# Editing a nanobody against a bacterial acyl carrier protein

Target, a bacterial acyl carrier protein: MNIFERVKKIVADILDIEEQKILSWTYLIRELGAESIDLLELAVSLNAGFQIEIRDDDIFLRKLRRYLEEAKEKGLDQHSYLAGQYPFLSNSRIGEILKELKGGPVLTIEDLVSYISYYQNK

Starting nanobody, numbered sequentially along the chain: QVQLVESGGGLVQAGGSLRLSCAASGNNSSESLTGWYRQTPGSQRELVATIAHRRRKPAGNTNYVDSVKGRFTISGDNAKNTVYLQMSSLKPEDTAVYYCNLLVLIPGSDGYDSYWGQGTQVTVSS

In silico complex, binder last:
């Protein structure tokens, strides 16, 4: 079972929803309505399921807005700054995030998969 | 200050049952995650089961690792601030120190506090 299928199963169990409603591009908060307690349970379950340390602030992009403000204050390029803070995200995904900020929380299932893939192979 | 006390461990024959208790004091949060973990010598602590306390959902969203599904049941008694792990059909492989963990969301934050008990030994003989 690949990483996405395993993550999808864990997310579906925690949120009590059908797996078929979960796609790689599905927004965990904006579309699935995950709350803080769900994210906490998810972090614990992903740690157990993949045997990796889950850093909540990183995997859930919690400091995204703070990093953007820091880049602005330092006169740094926002794209490059985020790439440094989120090494598990592709340059393409960071570009998408920068375009999506106005639509609400941007965290997707694929972002979770990227995090796990990056740290599981380290 | 939150304190956790585990109890109910002991020696039992294979196929037997035990009920572990995790009594919490000082926890007033309505949203928390309690987990049972176990550890054998030379290994990392591993998750066994979780129960989530949610403000507006039925009590006890539970999750289990595959090796214990159908044999172990996690449950809570909010009036006693206690979480239980009912262990049935025990196997020698279940022998470990069992630890209770409580994660409590910090109000107004994305953060949480983490509390551990001292552990209780479960030994399953053949």
């Amino acid at each position: 079972m690949n990483i996405f299928e395993r993550v999808k199963k864990i997310v579906a169990d925690i949120l009590d929803i059908e797996e078929q409603k979960i796609l790689s591009w599905t927004y965990l908060i904006r579309e699935l309505g995950a709350e803080s307690i769900d994210l906490l349970e998810l972090a614990v379950s992903l740690n157990a399921g993949f045997q990796i340390e889950i850093r909540d602030d990183d995997i859930f992009l919690r400091k995204l807005r703070r990093y953007l403000e820091e880049a602005k204050e330092k006169g740094l390029d926002q794209h490059s700054y985020l790439a440094g803070q989120y090494p598990f995200l592709s340059n393409s995904r960071i570009g998408e995030i920068l375009k999506e900020l106005k639509g609400g929380p941007v965290l997707t299932i694929e972002d979770l998969v990227s995090y796990i893939s990056y740290y599981q192979n380290k | 200050q939150v304190q956790l006390v585990e109890s109910g461990g002991g020696l039992v024959q294979a196929g037997g049952s035990l009920r572990l208790s995790c009594a919490a004091s000082g926890n007033n949060s309505s949203e928390s995650l309690t987990g049972w973990y176990r550890q054998t010598p030379g290994s990392q602590r591993e998750l066994v089961a979780t129960i989530a306390h949610r403000r507006r959902k039925p009590a006890g969203n539970t999750n289990y690792v595959d090796s214990v599904k159908g044999r172990f049941t996690i449950s809570g008694d909010n009036a006693k601030n206690t979480v239980y792990l009912q262990m049935s059909s025990l196997k020698p492989e279940d022998t470990a120190v069992y630890y209770c963990n409580l994660l409590v969301l910090i109000p107004g934050s994305d953060g949480y506090d983490s509390y551990w008990g001292q552990g209780t030994q479960v030994t399953v003989s053949s």

Every structure and effect reported here came from computer predictions of the interface, not from measurement.

## Round 1: D110E and Y112F

The predicted outcome of the CDR3 edits D110E and Y112F was a loss of binding relative to the starting design, the first incumbent. Binder E110 kept the salt bridge, backbone hydrogen bond and packing with target R62, and binder F112 lay against target L40 as the tyrosine had. The contacts therefore did not explain the loss, and both edits were dropped.

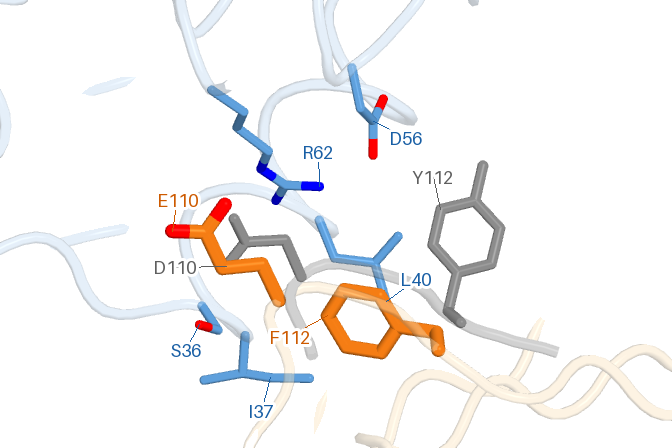
D110E and Y112F near target S36, I37, L40, D56 and R62, with old side chains in gray, new ones in orange and target residues in blue. In every panel, a dashed line is a polar contact in that particular model; a bond that most other predictions lack is treated as absent in the text.

## Round 2: L105K and Y112A

When L105K and Y112A were introduced in CDR3, the verdict for modelled binding was impairment. Binder L105 had rested on target S36, I37 and L40, whereas the lysine found no lasting partner. Binder A112 only grazed target L40. Both edits withdrew nonpolar contact from the same patch, which probably outweighed a new hydrogen bond from binder N63 to target S45. The incumbent stayed.

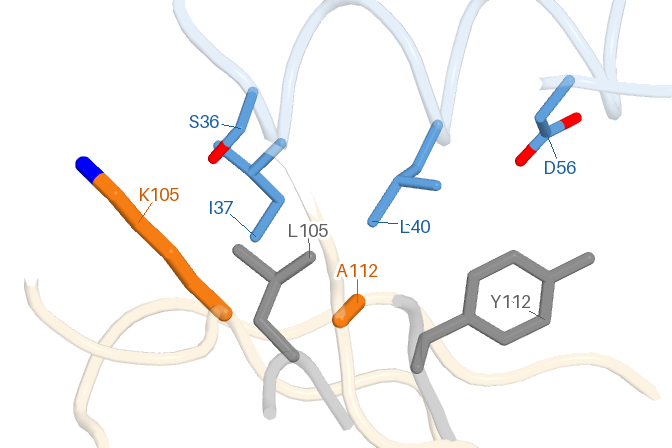
L105K and Y112A with target S36, I37, L40 and D56.

## Round 3: L33Y and Y112P

The L33Y and Y112P variant's predicted binding fell far below the incumbent's. Binder L33, in CDR1, had covered target L40, E41 and V44, with Y112 of CDR3 also meeting that leucine. The variant could not be placed reliably on the target and was discarded. A bulky tyrosine may have crowded the target helix, or proline may have distorted CDR3.

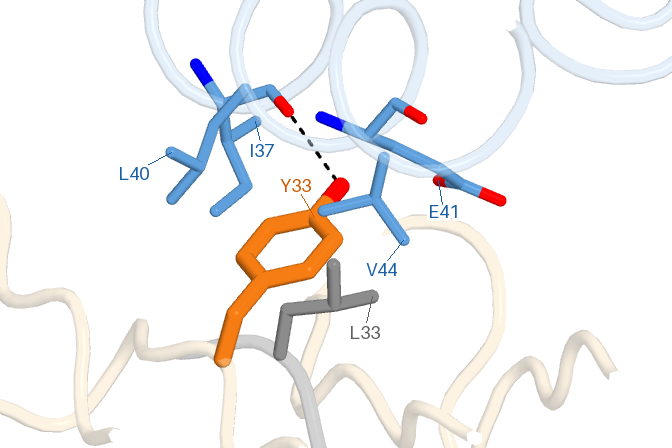
L33Y beside target I37, L40, E41 and V44.

## Round 4: N28D and S32Y

The binder bearing the CDR1 edits N28D and S32Y was predicted to perform like the incumbent. Position 28 had no consistent contact as either residue, and position 32 only brushed target I37 before and after. The aromatic ring thus added bulk without adding real packing. Neither edit was kept.

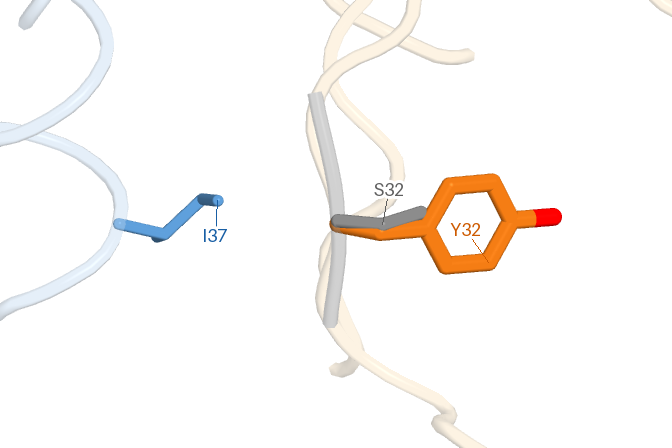
S32Y shown with target I37.

## Round 5: E31R and D110W

The computed outcome of E31R in CDR1 and D110W in CDR3 was a large loss of target engagement. Binder E31 had sat near the similarly charged target E35, while binder D110 had paired with target R62. No dependable binding position emerged for the variant. Tryptophan cannot form that salt bridge, but its effect could not be separated from the charge reversal in CDR1. Both edits were rejected.

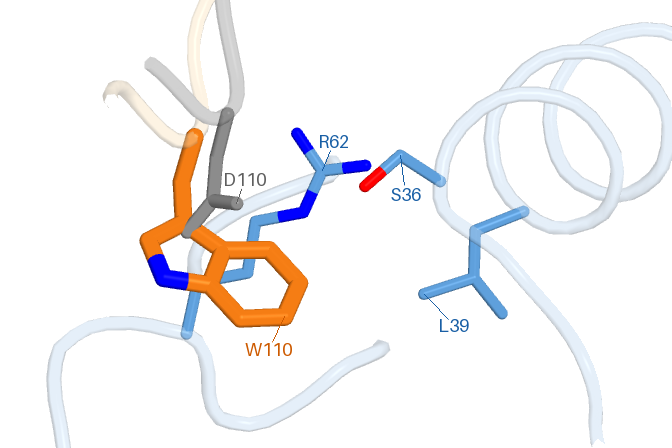
D110W with target S36, L39 and R62.

## Round 6: E31Q and A52S

With E31Q in CDR1 and A52S in CDR2, the verdict for predicted binding was essentially no change. Neutral Q31 removed the binder's like-charge pairing with target E35 and lightly touched that residue and target I37. Binder S52 gained a hydrogen bond to target E41, and binder N61 gained one to the backbone of target I14. These bonds may merely have replaced bonds to water. The incumbent was retained.

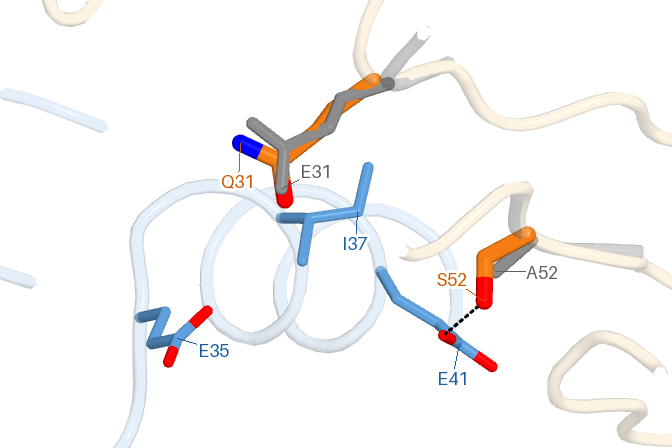
E31Q and A52S near target E35, I37 and E41.

## Round 7: E31D

The E31D variant's modelled binding surpassed the incumbent's. The shorter CDR1 side chain kept its negative charge but settled against target I37, no longer sitting close to target E35. Framework residue N61 of the binder also bonded to the backbone of target I14. Since round 6 had provided that bond and charge relief without benefit, the fit against I37 seemed the likelier explanation. This variant became the incumbent.

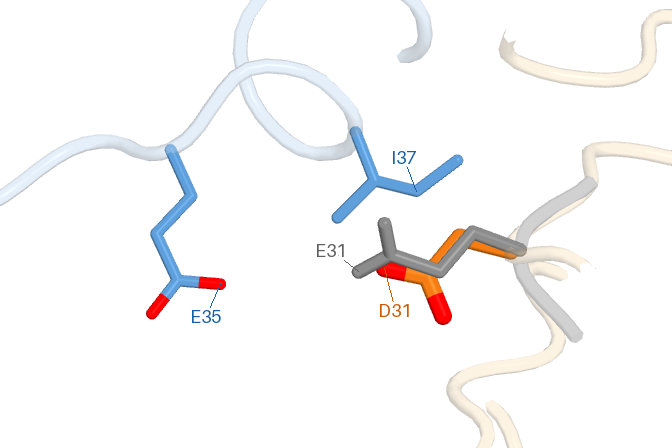
E31D with target E35 and I37.

## Round 8: D31M and L33F

The binder bearing D31M and L33F in CDR1 was predicted to underperform the incumbent by a wide margin. Binder D31 had leaned on target I37, and binder L33 on target L40, E41 and V44, but the variant's placement was too uncertain to assign contacts. As in round 3, a ring at position 33 may have been too large, although neither round tested it alone. The edits were dropped.

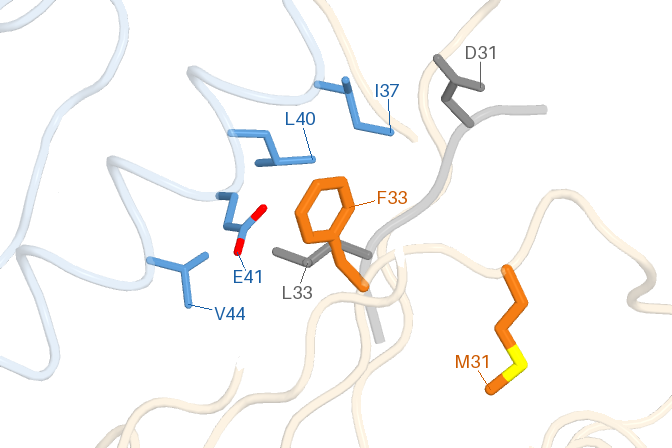
L33F and D31M beside target I37, L40, E41 and V44.

## Round 9: S32G and D110Y

For S32G in CDR1 and D110Y in CDR3, the expected outcome for engagement was a loss. Binder position 32 still skimmed target I37, and Y110 preserved the backbone hydrogen bond and packing with target R62. The contacts offered no clear cause. Removing a negative charge beside the arginine, or loosening CDR1 with glycine, could have contributed. The incumbent stood.

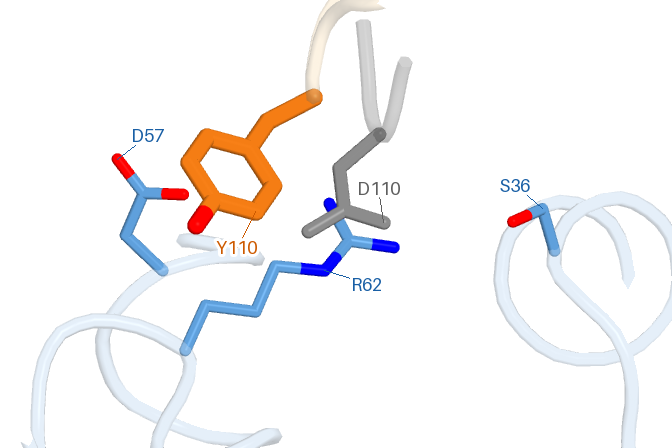
D110Y near target S36, D57 and R62.

## Round 10: L105Y

When L105Y was introduced alone, the verdict for computed binding was severe impairment. This CDR3 leucine had fitted against target S36, I37 and L40, and with tyrosine in its place no credible complex was predicted. The site apparently suited a branched aliphatic side chain much better than a large, flat ring with a polar tip. Leucine was kept.

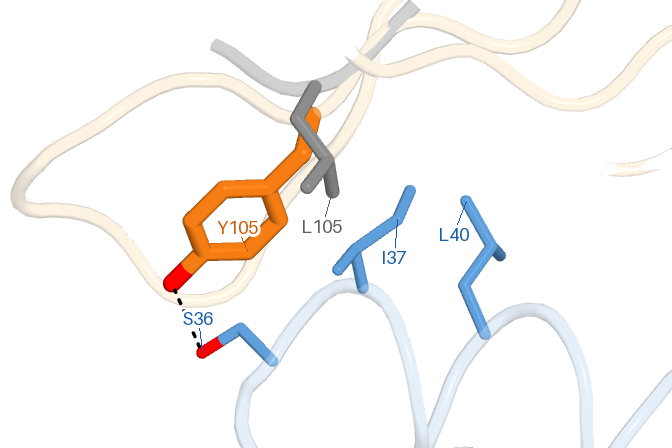
L105Y with target S36, I37 and L40.

## Round 11: S32Y

The S32Y variant's predicted binding fell short of the incumbent's. The CDR1 tyrosine made only the glancing contact with target I37 that serine had made. Next door, binder D31 lost its packing against that isoleucine, while binder N61 gained a hydrogen bond to target E41. S32Y had been tolerated alongside N28D when position 31 was glutamate, so its cost may have depended on its neighbours. It was not adopted.

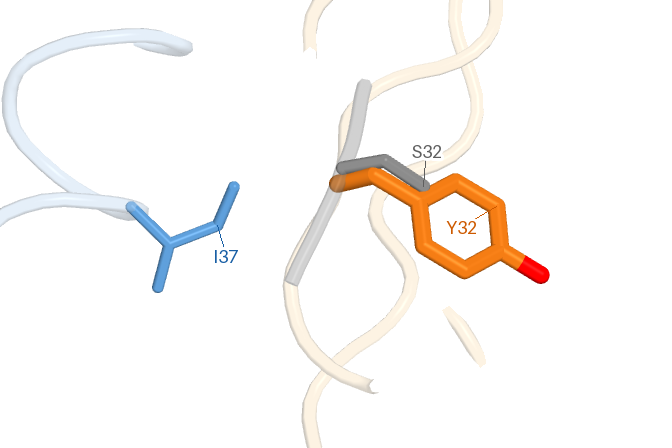
S32Y and target I37 in close-up.

## Round 12: S109T

The binder bearing S109T in CDR3 performed like the incumbent in the prediction. Serine and threonine both barely reached target S36, leaving the extra methyl group little to do. Binder D31 came close to the negative charge of target E35 without evident penalty, suggesting that this repulsion mattered little. The edit was set aside.

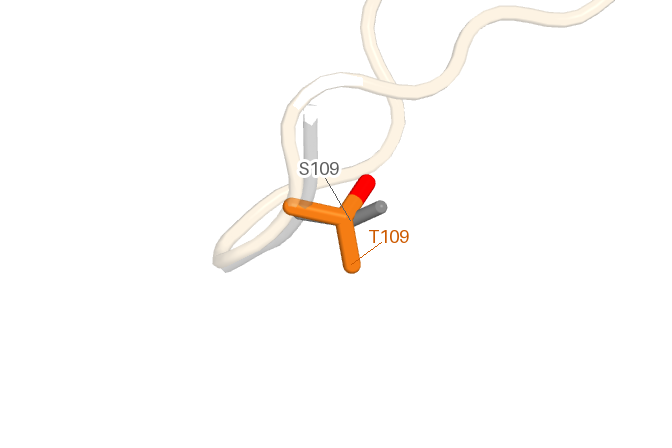
S109T, with no target residue near enough to be drawn.

## Round 13: L105F

The modelled outcome of L105F in CDR3 was a large loss of engagement. Phenylalanine still met target S36 and I37 but gave up target L40, and the binder shifted. Binder L47, T50 and A52 picked up packing with target N47, V44 and E41, respectively. Meanwhile binder N61 lost its bond to the backbone of target I14, and binder D110 its packing with target R62. Together with round 10, this pointed to the ring itself as the problem, with or without a hydroxyl. The edit was rejected.

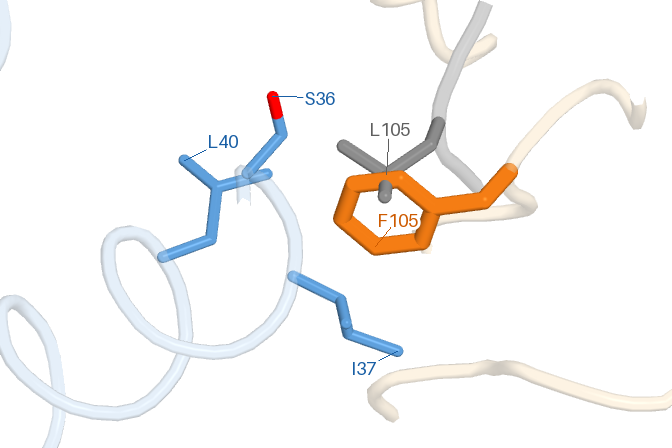
L105F beside target S36, I37 and L40.

## Round 14: T34V

With T34V introduced in CDR1, the verdict for predicted binding was no appreciable change. Neither residue held a contact with the target, so exchanging a hydroxyl for a similarly sized methyl group presumably went unfelt at the interface. The incumbent kept its threonine.

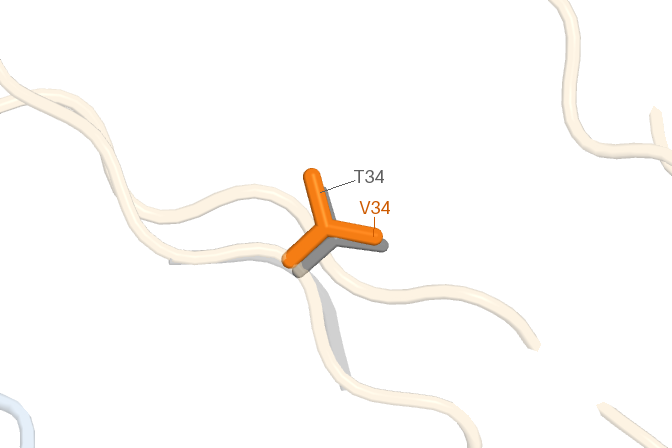
T34V, with no target residue within drawing range.

## Round 15: L33I

The L33I variant's computed binding paralleled the incumbent's. Isoleucine in this CDR1 position covered the same target residues, L40, E41 and V44. Binder L47 traded target V44 for target N47, binder T50 and A52 came against target V44 and E41, and binder N61 lost its bond to the backbone of target I14. An aliphatic side chain of equal size seemed acceptable here, but the edit was not carried forward.

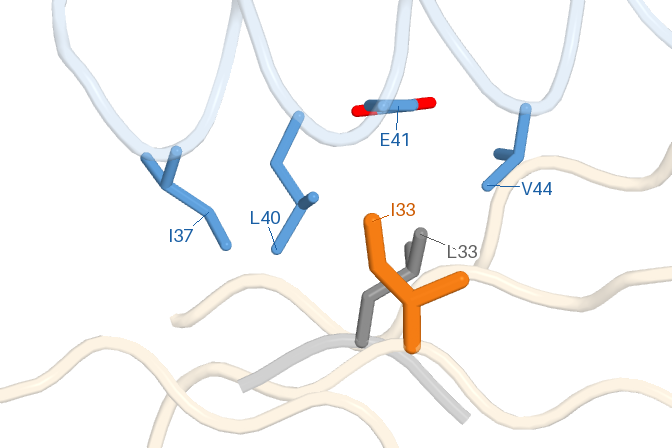
L33I with target I37, L40, E41 and V44.

## Round 16: K57R and G111Y

The binder bearing K57R in CDR2 and G111Y in CDR3 was predicted to outperform the incumbent. Neither original residue had made a stable contact. Binder Y111 now lay against target D57 and hydrogen-bonded to it, while binder R57 just reached target D38. Tyrosine offers both a broad surface and a hydrogen bond donor suited to a carboxylate, but neither edit was tested alone, so the gain belonged to the pair. Binder D31 again sat near the like charge of target E35. Both edits joined E31D in the new incumbent.

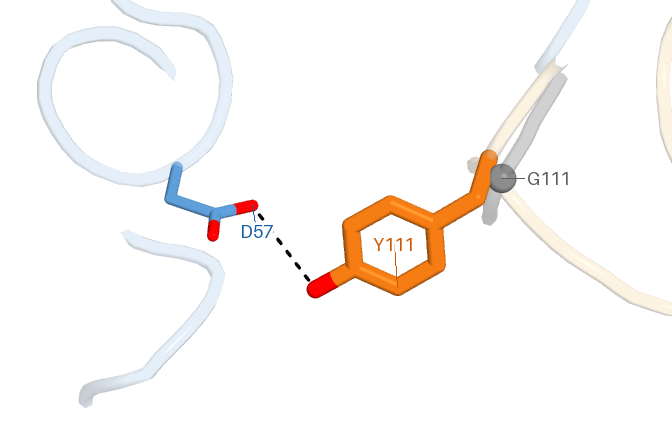
G111Y shown with target D57.

## Round 17: N28D and S32Y

On this incumbent, the predicted outcome of the CDR1 edits N28D and S32Y was a loss of engagement. Binder position 28 remained without a steady partner, and position 32 still only grazed target I37. Binder R57 gained a salt bridge with target D38, and binder D31 was no longer close to target E35. Both changes looked favorable, so the contacts did not account for the result. The edits were discarded.

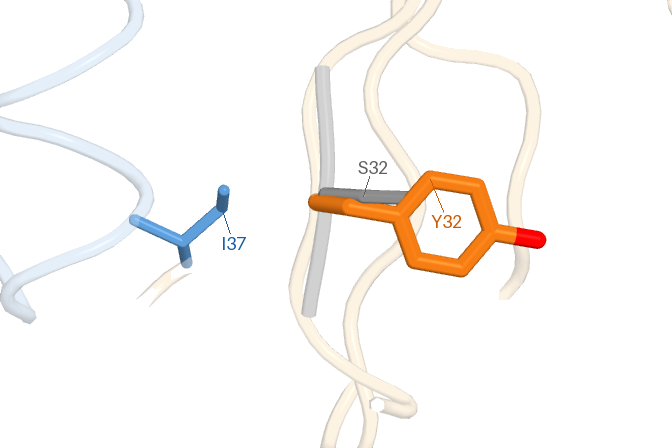
S32Y next to target I37.

## The final design and what the target favored

The best design carried E31D, K57R and G111Y. It was predicted to bind better than the starting nanobody, with moderate confidence in the modelled interface.

Final sequence: QVQLVESGGGLVQAGGSLRLSCAASGNNSSDSLTGWYRQTPGSQRELVATIAHRRRRPAGNTNYVDSVKGRFTISGDNAKNTVYLQMSSLKPEDTAVYYCNLLVLIPGSDYYDSYWGQGTQVTVSS

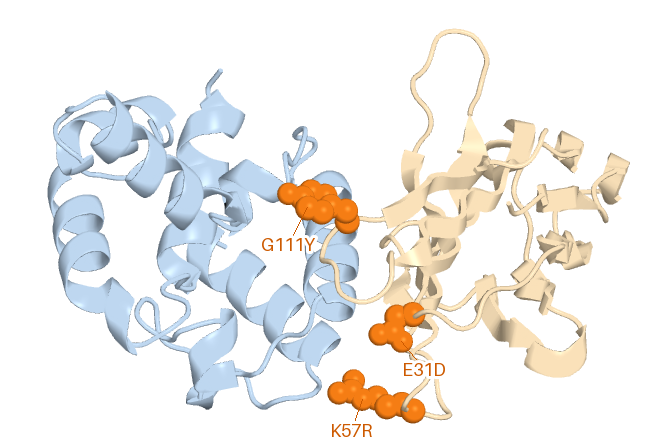
The whole final complex, with the target in pale blue, the binder in pale orange and the side chains that differ from the start as orange spheres.

The predictions favored nonpolar cover for the target's helical patch of I37, L40 and V44. Binder L33 and L105 were central, supported by L103 and Y112 on target L40 and by framework L47 on target V44 and A48. Position 105 did best as leucine, while position 33 accepted leucine or isoleucine.

Around that patch, the favored design met the target's charged and polar groups with complementary partners. Binder R54 formed salt bridges with target D38 and E41, and binder D110 paired with target R62 while bonding to target S36. Binder N61 bonded to the backbone of target D13 and I14, and binder N63 to target S45. Binder L47, R54, N61, N63 and L103 were never edited, so their roles rested on modelled contacts alone. The predicted gains came from a short aspartate at binder position 31, against target I37, and from a tyrosine at 111 reaching target D57, introduced together with binder R57.

The predictions argued most clearly against aromatic rings at binder position 105, and also against tyrosine at 32 once D31 was present. Rings at 33, lysine at 105 and every replacement of D110 or Y112 also accompanied losses, though always alongside a second edit. Extra hydrogen bonds or relief of like charges did not reliably help. Overall, the predictions favored keeping the aliphatic core compact and adding contacts at its edge.